# Reading a Tyrosine-Rich Strand

What would you do with a tyrosine whose broad aromatic face lies open on an exposed strand, with a second tyrosine right beside it? That is the most distinctive feature of this site, on the CTLA-2-alpha-like protein from *Styela clava*. Every structure and outcome below is a model's prediction, and none has been tested at the bench.

The target, possibly one domain of the full protein: MSNKPKVEEWEKNWEAWKVKFDKKYDSAEEEERRHNIWLQNKAKIEEHNKLADAGESTYYQGVNQFADRAEDEPVCGCQHGGLK

The starting binder, a small protein of three helices and a closing strand: SRVMRLIRKLIRLMRKMMREGRPTKAQERRLFRLIRELQRVSGMSFEEIQEILAKYVPYPIIPAQ

Modelled complex:
Amino acid sequence: MSNKPKVEEWEKNWEAWKVKFDKKYDSAEEEERRHNIWLQNKAKIEEHNKLADAGESTYYQGVNQFADRAEDEPVCGCQHGGLK
Amino acid sequence: SRVMRLIRKLIRLMRKMMREGRPTKAQERRLFRLIRELQRVSGMSFEEIQEILAKYVPYPIIPAQ
């Protein structure tokens, strides 16, 4: 039938998502910045998945442990580019 | 190596597609062509490729079929 991902509670709720992935932030300011990125990513995922539901895209996007990161933000530590 | 070049192409394409938010059909065809080529050259499963890509892009891909 379809590979449409189920939307789990932790995908819908910031606090639940943080618990699921054991997220820790260095300050309240950092957490607010990450929360805003997470909200932006969720909105993009939801918009894309509407296209997939309508048959206009051939894939769905899901939420993972890095949903609080910008798409061009490195995940692995780079020796010269920033923190891990 | 050809595996690393394919991975870099995938990351660049996926970041562009995510930033823009409305992938074209040409971008989707290129995405899956690169994935199939990577599978062929490396022998990795789709799931193994997704684990690698998850280190660089925050959205896993789930084929709609």

The tyrosine in question is target Y59. Binder residues M17, P23, F32 and I61 all lie against it. Next to it, binder E28 hydrogen-bonds to target S57 and T58. The binder's last strand pairs, backbone to backbone, with target Y60 and G62, while binder R15 reaches acidic E71. Both chains have a Y59, so watch whose is meant. Each trial below changes the working design, meaning the best one so far.

## 1. R19Q + L31I + I61V

Is the R19Q + L31I + I61V variant a stronger binder? No, it is predicted to be a weaker one, and the working design stays as it was. In helix 1, R19 rests on target E71. I61, in the strand, lies against target Y59, and L31, in helix 2, only grazes that tyrosine. The model finds no reliable placement for the variant, so its new contacts can't be read. One possible cost is at R19, since glutamine has no positive charge to offer E71.

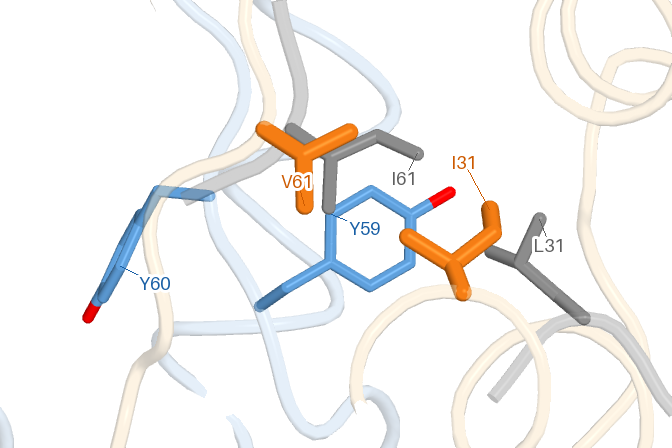
I61V and L31I near target Y59 and Y60, with the old side chains in gray, the new ones in orange and the target in blue. In every panel, a dashed line is a polar contact in that particular model; a bond that most other predictions lack is treated as absent in the text.

## 2. R15K + E28N + I61V

True or false: relative to the working design, R15K + E28N + I61V would favor binding to the target? False; it is predicted to disfavor binding, so nothing is carried forward. R15 hydrogen-bonds to the backbone of target E71, E28 to target S57 and T58, and I61 covers target Y59. Again the predicted placement is too uncertain to show what replaces them. Asparagine is polar but shorter than glutamate and uncharged, so it may serve the S57–T58 corner less well.

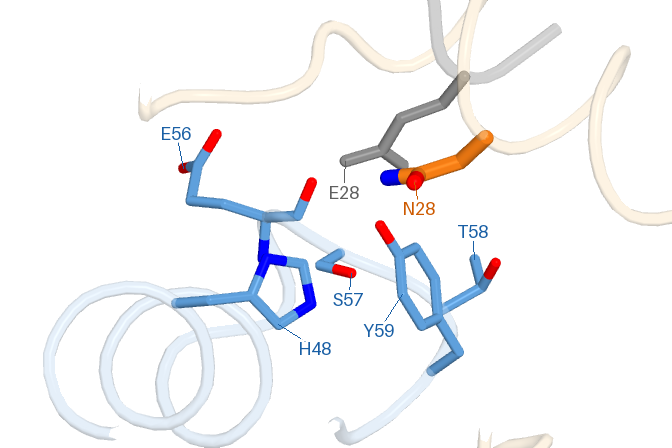
E28N beside target H48, E56, S57, T58 and Y59.

## 3. Y56I + P58F + Q65L

Could Y56I + P58F + Q65L give the binder a tighter hold on the target? No, a looser hold is predicted, and the working design stands. P58, in the loop after helix 3, sits against target E71. Y56 lightly touches E71 and V75, and Q65, at the chain's end, brushes target N3 and T58. With no dependable pose for the variant, the fate of these contacts is unknown. Phenylalanine is much bulkier than proline and may crowd the loop.

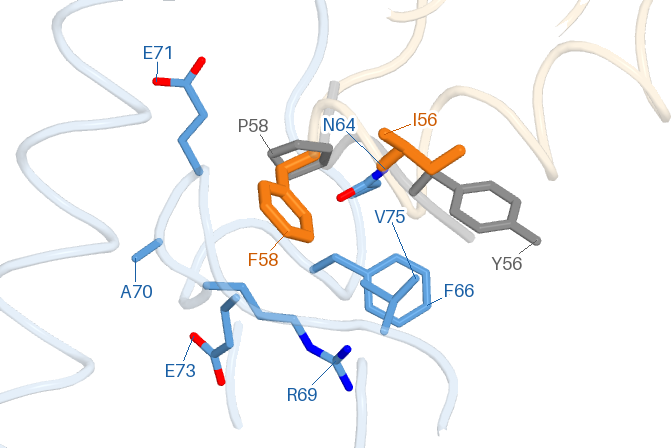
P58F and Y56I near target N64, F66, R69, A70, E71, E73 and V75.

## 4. R19V + Y59F + P63N

Classify the effect of R19V + Y59F + P63N on interface affinity: enhancing, neutral or detrimental? Detrimental, by prediction, and the working design is kept. Binder Y59 packs among target N41, I45 and Q61, P63 makes a backbone hydrogen bond to target N3, and R19 lies on E71. The variant's own contacts can't be trusted. Valine removes the positive charge facing E71, which may hurt, but three substitutions came together and none can be singled out.

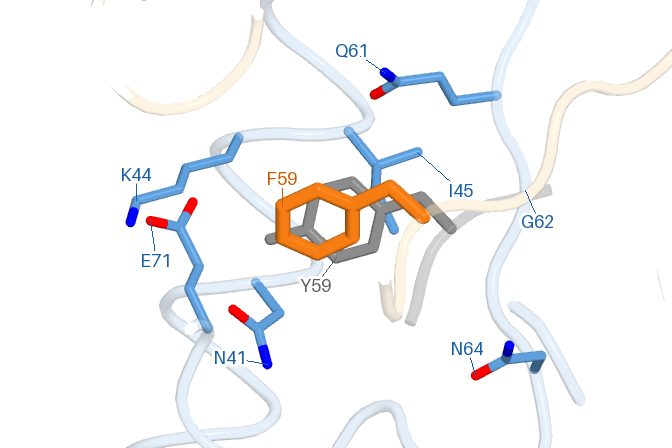
Y59F on the binder, near target N41, K44, I45, Q61, G62, N64 and E71.

## 5. R19K + E28K + F32L

Assuming the R19K + E28K + F32L variant were built, would it beat the working design at binding the target? Probably not; it is predicted to fall far short, and the working design doesn't change. R19K keeps its positive charge. E28K, however, reverses the charge of the residue that hydrogen-bonds to target S57 and T58, and F32L removes an aromatic ring resting on target Y59. No firm pose emerges. Losing that ring, the acid or both may explain the large drop.

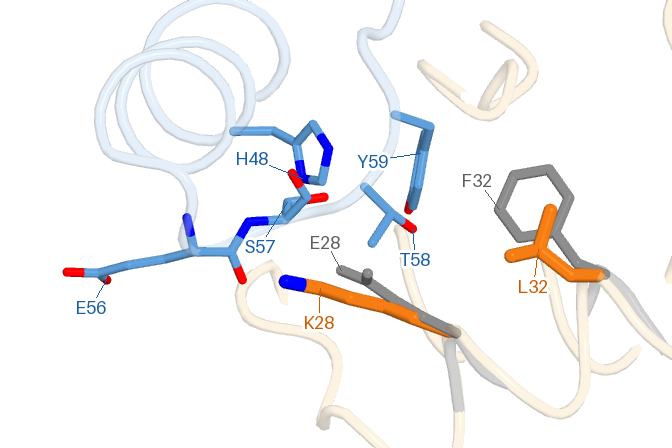
E28K and F32L, laid onto the earlier design's pose, near target H48, E56, S57, T58 and Y59.

## 6. R15Y + P58A + P63A

Is the R15Y + P58A + P63A variant a stronger binder? No, a weaker one is predicted, and it is set aside. R15 hydrogen-bonds to the backbone of target E71 and also packs against E71 and D72, two acids. P58 touches E71 as well, and P63 bonds through its backbone to N3. The variant's position is unclear. Tyrosine is neutral, so it may answer those two acids less well than arginine.

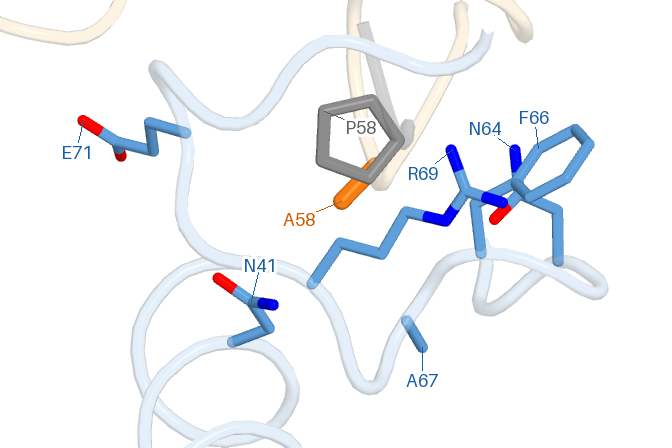
P58A near target N41, N64, F66, A67, R69 and E71.

## 7. L31S + K55V + Y59F

True or false: relative to the working design, L31S + K55V + Y59F would favor binding to the target? False; the prediction is that it would disfavor binding, and the working design carries on. L31 skims target Y59, K55 in helix 3 skims V75, and binder Y59 packs on N41, I45 and Q61. The model can't place the variant with confidence. Serine is small and polar, perhaps a poor neighbor for an aromatic ring.

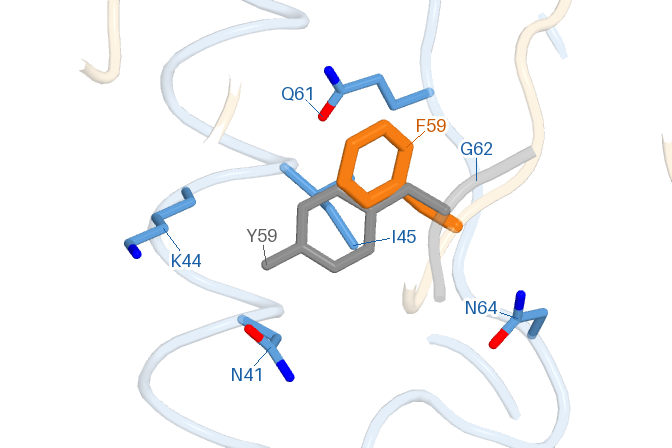
Y59F on the binder, near target N41, K44, I45, Q61, G62 and N64.

## 8. P58T + P60K + I62F

Could P58T + P60K + I62F give the binder a tighter hold on the target? Yes, a far tighter hold is predicted, and all three substitutions enter the working design. T58 now packs on target F66 and R69 instead of E71. K60 keeps its backbone pairing with G62 but leaves N64. F62 keeps its pairing with Y60 and its packing on P5 and Y60, and adds Q61. Elsewhere, R15 loses D72 and P63 loses its bond to N3. These modest exchanges don't explain so large a gain.

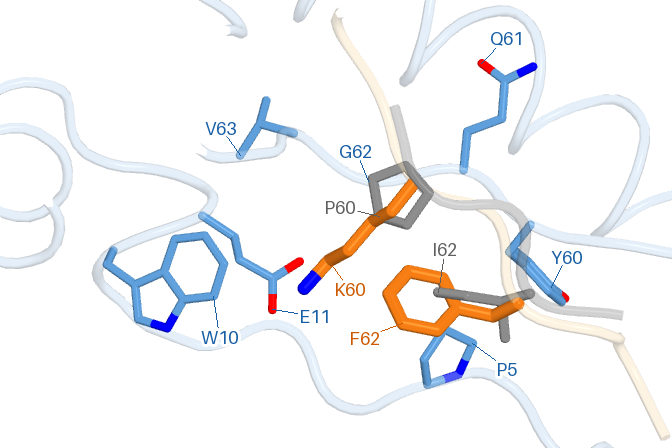
I62F and P60K near target P5, W10, E11, Y60, Q61, G62 and V63.

## 9. I11F + K25V + E28R

Classify the effect of I11F + K25V + E28R on interface affinity: enhancing, neutral or detrimental? Strongly detrimental, by prediction, so the working design stays put. I11 barely met target L83, and F11 doesn't hold it. K25 lightly touched E56 and S57, and V25 loses both. R28 still packs on S57 and Y59, but now hydrogen-bonds to the backbone of E56 rather than to S57 and T58. Swapping an acid for a base there may be part of the cost.

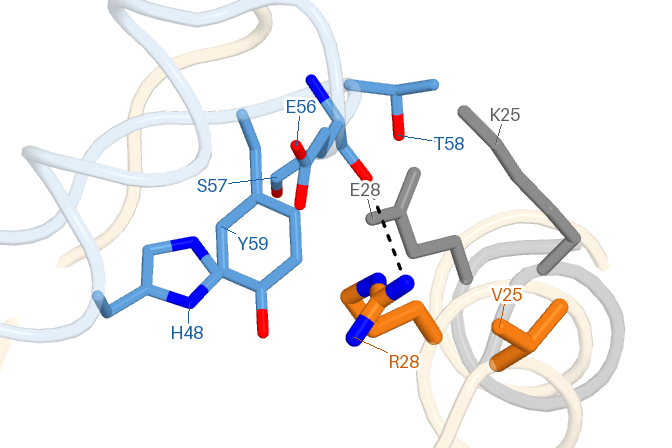
E28R and K25V near target H48, E56, S57, T58 and Y59.

## 10. K60Q + F62I + A64I

Assuming the K60Q + F62I + A64I variant were built, would it beat the working design at binding the target? Probably not; the two are predicted to be about even, and the working design is retained. Q60 keeps the G62 pairing and adds a hydrogen bond to the backbone of V63. I62 keeps its contacts and reaches G62. I64 gives up A64's backbone bonds to N3 and T58 but packs more widely, on N3, T58, Y59 and Y60. Those gains and losses may cancel.

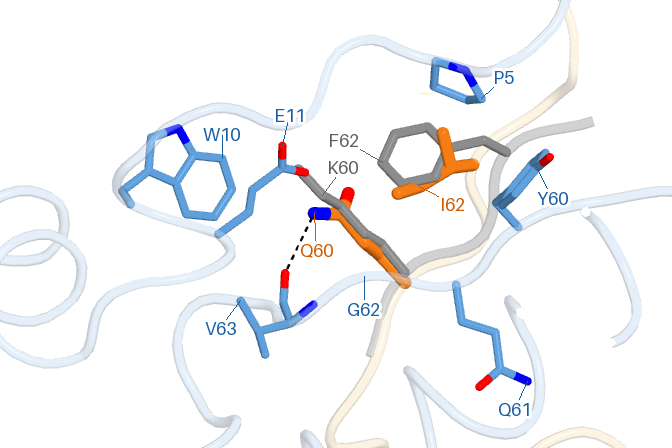
F62I and K60Q near target P5, W10, E11, Y60, Q61, G62 and V63.

## 11. M18R + K55L + F62I

Is the M18R + K55L + F62I variant a stronger binder? Yes, a stronger one is predicted, and all three substitutions are carried forward. R18, in helix 1, gains a hydrogen bond to target N41, though it sits near the like charge of K44. L55 packs on V75, which K55 only grazed. I62 keeps all of F62's contacts. Elsewhere, K60 forms a salt bridge with E11, while A64 loses T58. Nonpolar leucine against nonpolar V75 may help.

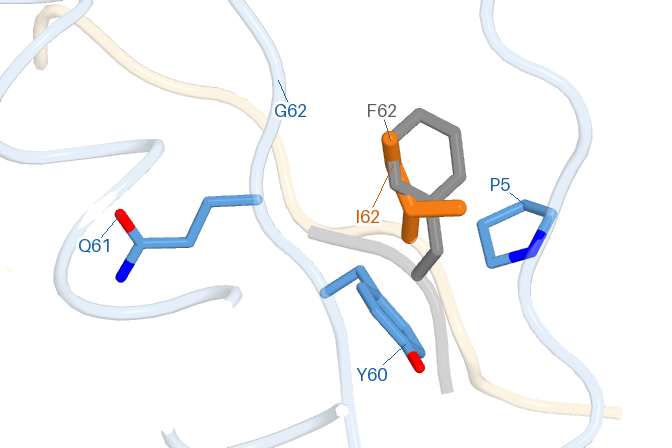
F62I near target P5, Y60, Q61 and G62.

## 12. I11V + A54W + L55Y

True or false: relative to the working design, I11V + A54W + L55Y would favor binding to the target? False; it is predicted to disfavor binding, and the working design is unchanged. V11 still touches L83, and Y55 still packs on V75. In helix 3, W54 keeps A54's contact with N64 and adds F66. The listed contacts look no poorer, so they don't explain the loss. The sheer size of tryptophan may be a burden.

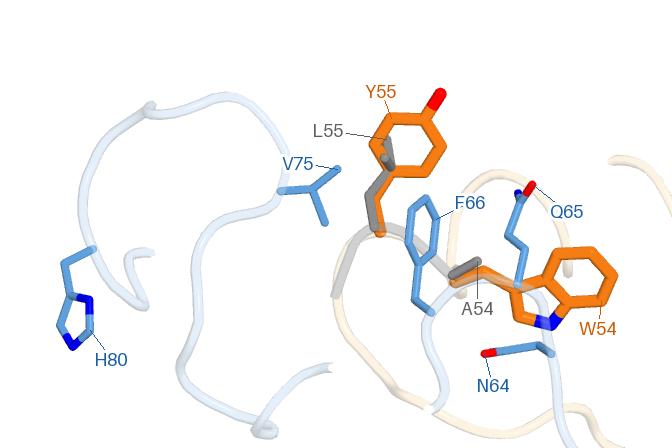
A54W and L55Y near target N64, Q65, F66, V75 and H80.

## 13. R22K + T58P + K60P

Could R22K + T58P + K60P give the binder a tighter hold on the target? No, a much looser hold is predicted, and the substitutions are dropped. K22 keeps the salt bridge with target E56. P58 trades T58's hydrogen bond to N41 for packing on F66. P60 still pairs with G62 and gains N64, but loses the salt bridge with E11. Proline's side chain has no charge to offer that acid, a likely part of the cost.

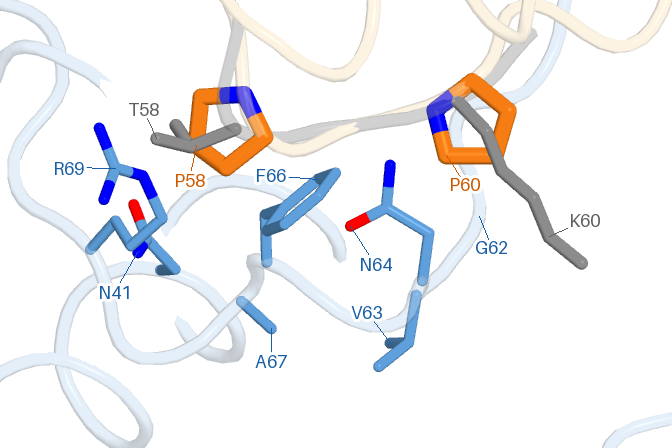
K60P and T58P near target N41, G62, V63, N64, F66, A67 and R69.

## 14. I11L + A54P + Q65R

Classify the effect of I11L + A54P + Q65R on interface affinity: enhancing, neutral or detrimental? Strongly detrimental, by prediction, and the working design remains. L11 loses its touch on L83, and R65 loses the backbone hydrogen bond that Q65 made to N3. P54 keeps N64 and adds F66. Away from the substitutions, K60 drops its salt bridge with E11. Losing that pairing of opposite charges may contribute.

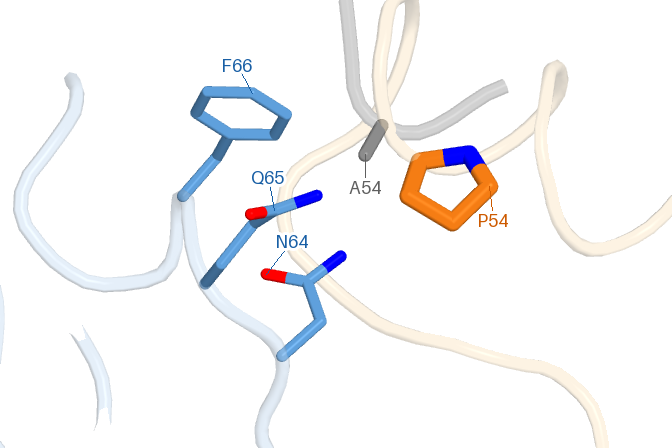
A54P near target N64, Q65 and F66.

## 15. V57T + I61F + A64H

Assuming the V57T + I61F + A64H variant were built, would it beat the working design at binding the target? Probably not; it is predicted to fall far short, and the working design holds. T57 keeps the backbone hydrogen bond to N64, and F61 still lies on target Y59. H64 packs on T58, Y59 and Y60, where A64 met only Y60. On paper little is lost, so the contacts leave the large drop unexplained. Histidine and phenylalanine are both bulkier than what they replace, which may matter.

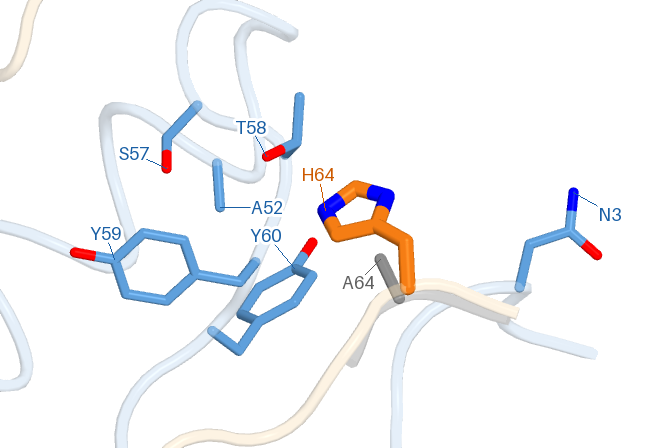
A64H near target N3, A52, S57, T58, Y59 and Y60.

## 16. I11V + Q50N + T58P

Is the I11V + Q50N + T58P variant a stronger binder? Yes, a stronger one is predicted, and it becomes the working design. V11 lets go of L83, and residue 50, in helix 3, touches nothing steadily before or after. P58 gives up the hydrogen bond to N41 but packs on N41 and A67. Elsewhere, R15 packs on E71, binder Y59 gains a backbone bond to N64, and A64 regains one with T58. Nonpolar proline may suit A67, though no trial isolates it.

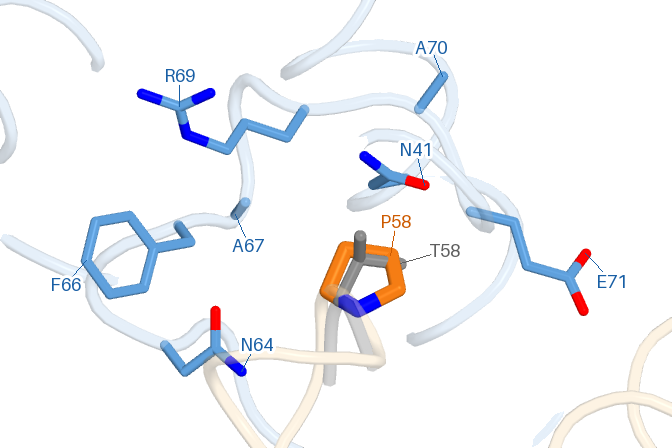
T58P near target N41, N64, F66, A67, R69, A70 and E71.

## 17. V11I + L55K + K60T

True or false: relative to the working design, V11I + L55K + K60T would favor binding to the target? False; the prediction is that it would disfavor binding, and the working design is kept. I11 regains L83, and K55 still packs on V75. T60 holds the backbone pairing with G62 but loses both its packing there and the salt bridge with E11. Threonine is uncharged and can't replace that bridge, a plausible reason for the decline.

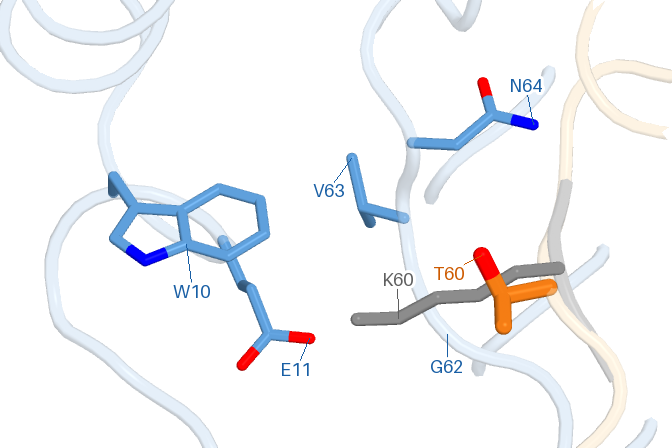
K60T near target W10, E11, G62, V63 and N64.

## 18. E28D + I61F + I62L

Could E28D + I61F + I62L give the binder a tighter hold on the target? No, a much looser hold is predicted, and the substitutions are not adopted. D28 keeps its hydrogen bonds to S57 and T58 but no longer packs on target Y59. F61 still covers that tyrosine, and L62 keeps I62's contacts with P5 and Y60. Aspartate is shorter than glutamate, which may explain the lost contact, though perhaps not the whole drop.

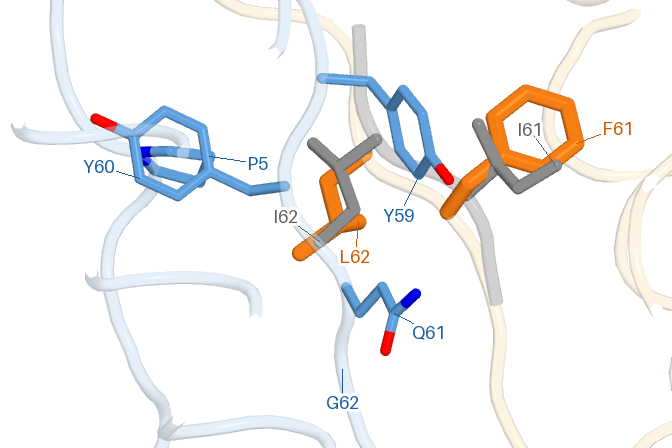
I62L and I61F near target P5, Y59, Y60, Q61 and G62.

## What this target wants from a binder

The best design overall is the one adopted in trial 16, predicted to bind far better than the start. It differs by I11V + M18R + Q50N + K55L + P60K; positions 58 and 62 changed and then returned to proline and isoleucine.

The final binder: SRVMRLIRKLVRLMRKMRREGRPTKAQERRLFRLIRELQRVSGMSFEEINEILALYVPYKIIPAQ

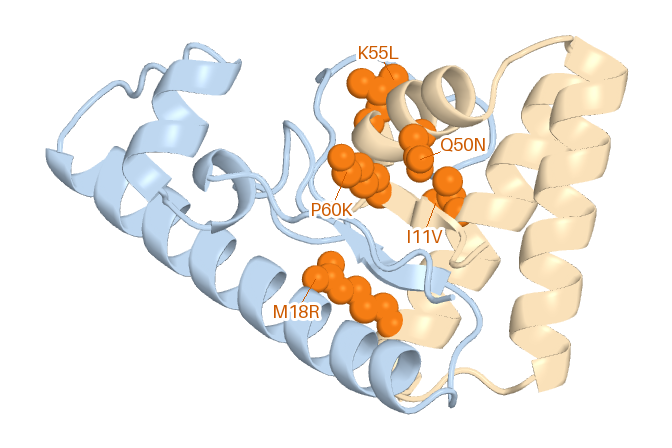
The whole final complex, target in pale blue and binder in pale orange, with the side chains that differ from the start as orange spheres.

What do the predictions favor? First, a nonpolar cover for target Y59, supplied by M17, L31, F32 and I61. Changes at the last three appear only in losing trials, always in company. Beside it, glutamate at 28 suits S57 and T58: asparagine, lysine, arginine and aspartate all appear in variants that fared worse.

Next, a strand that pairs with Y60 and G62, with lysine at 60 to meet acidic E11. Proline and threonine lose that salt bridge, and both came in losing trials. Glutamine broke even, but before the bridge had formed. At 62, isoleucine and phenylalanine both appear in successful designs.

Around the edges, the predictions favor arginine at 15 for E71, arginine at 18 for N41, and leucine at 55 for V75. At 58, proline and threonine have each been part of a gain, while phenylalanine and alanine have not. Small alanine looks safest at 54 and 64, although isoleucine at 64 came out level.

What should you avoid? Reversing the charge at 28, giving up the charge at 60, and putting bulk at 54. Hold these lessons with some doubt: every trial changed three residues at once, and several large losses left the visible contacts almost intact.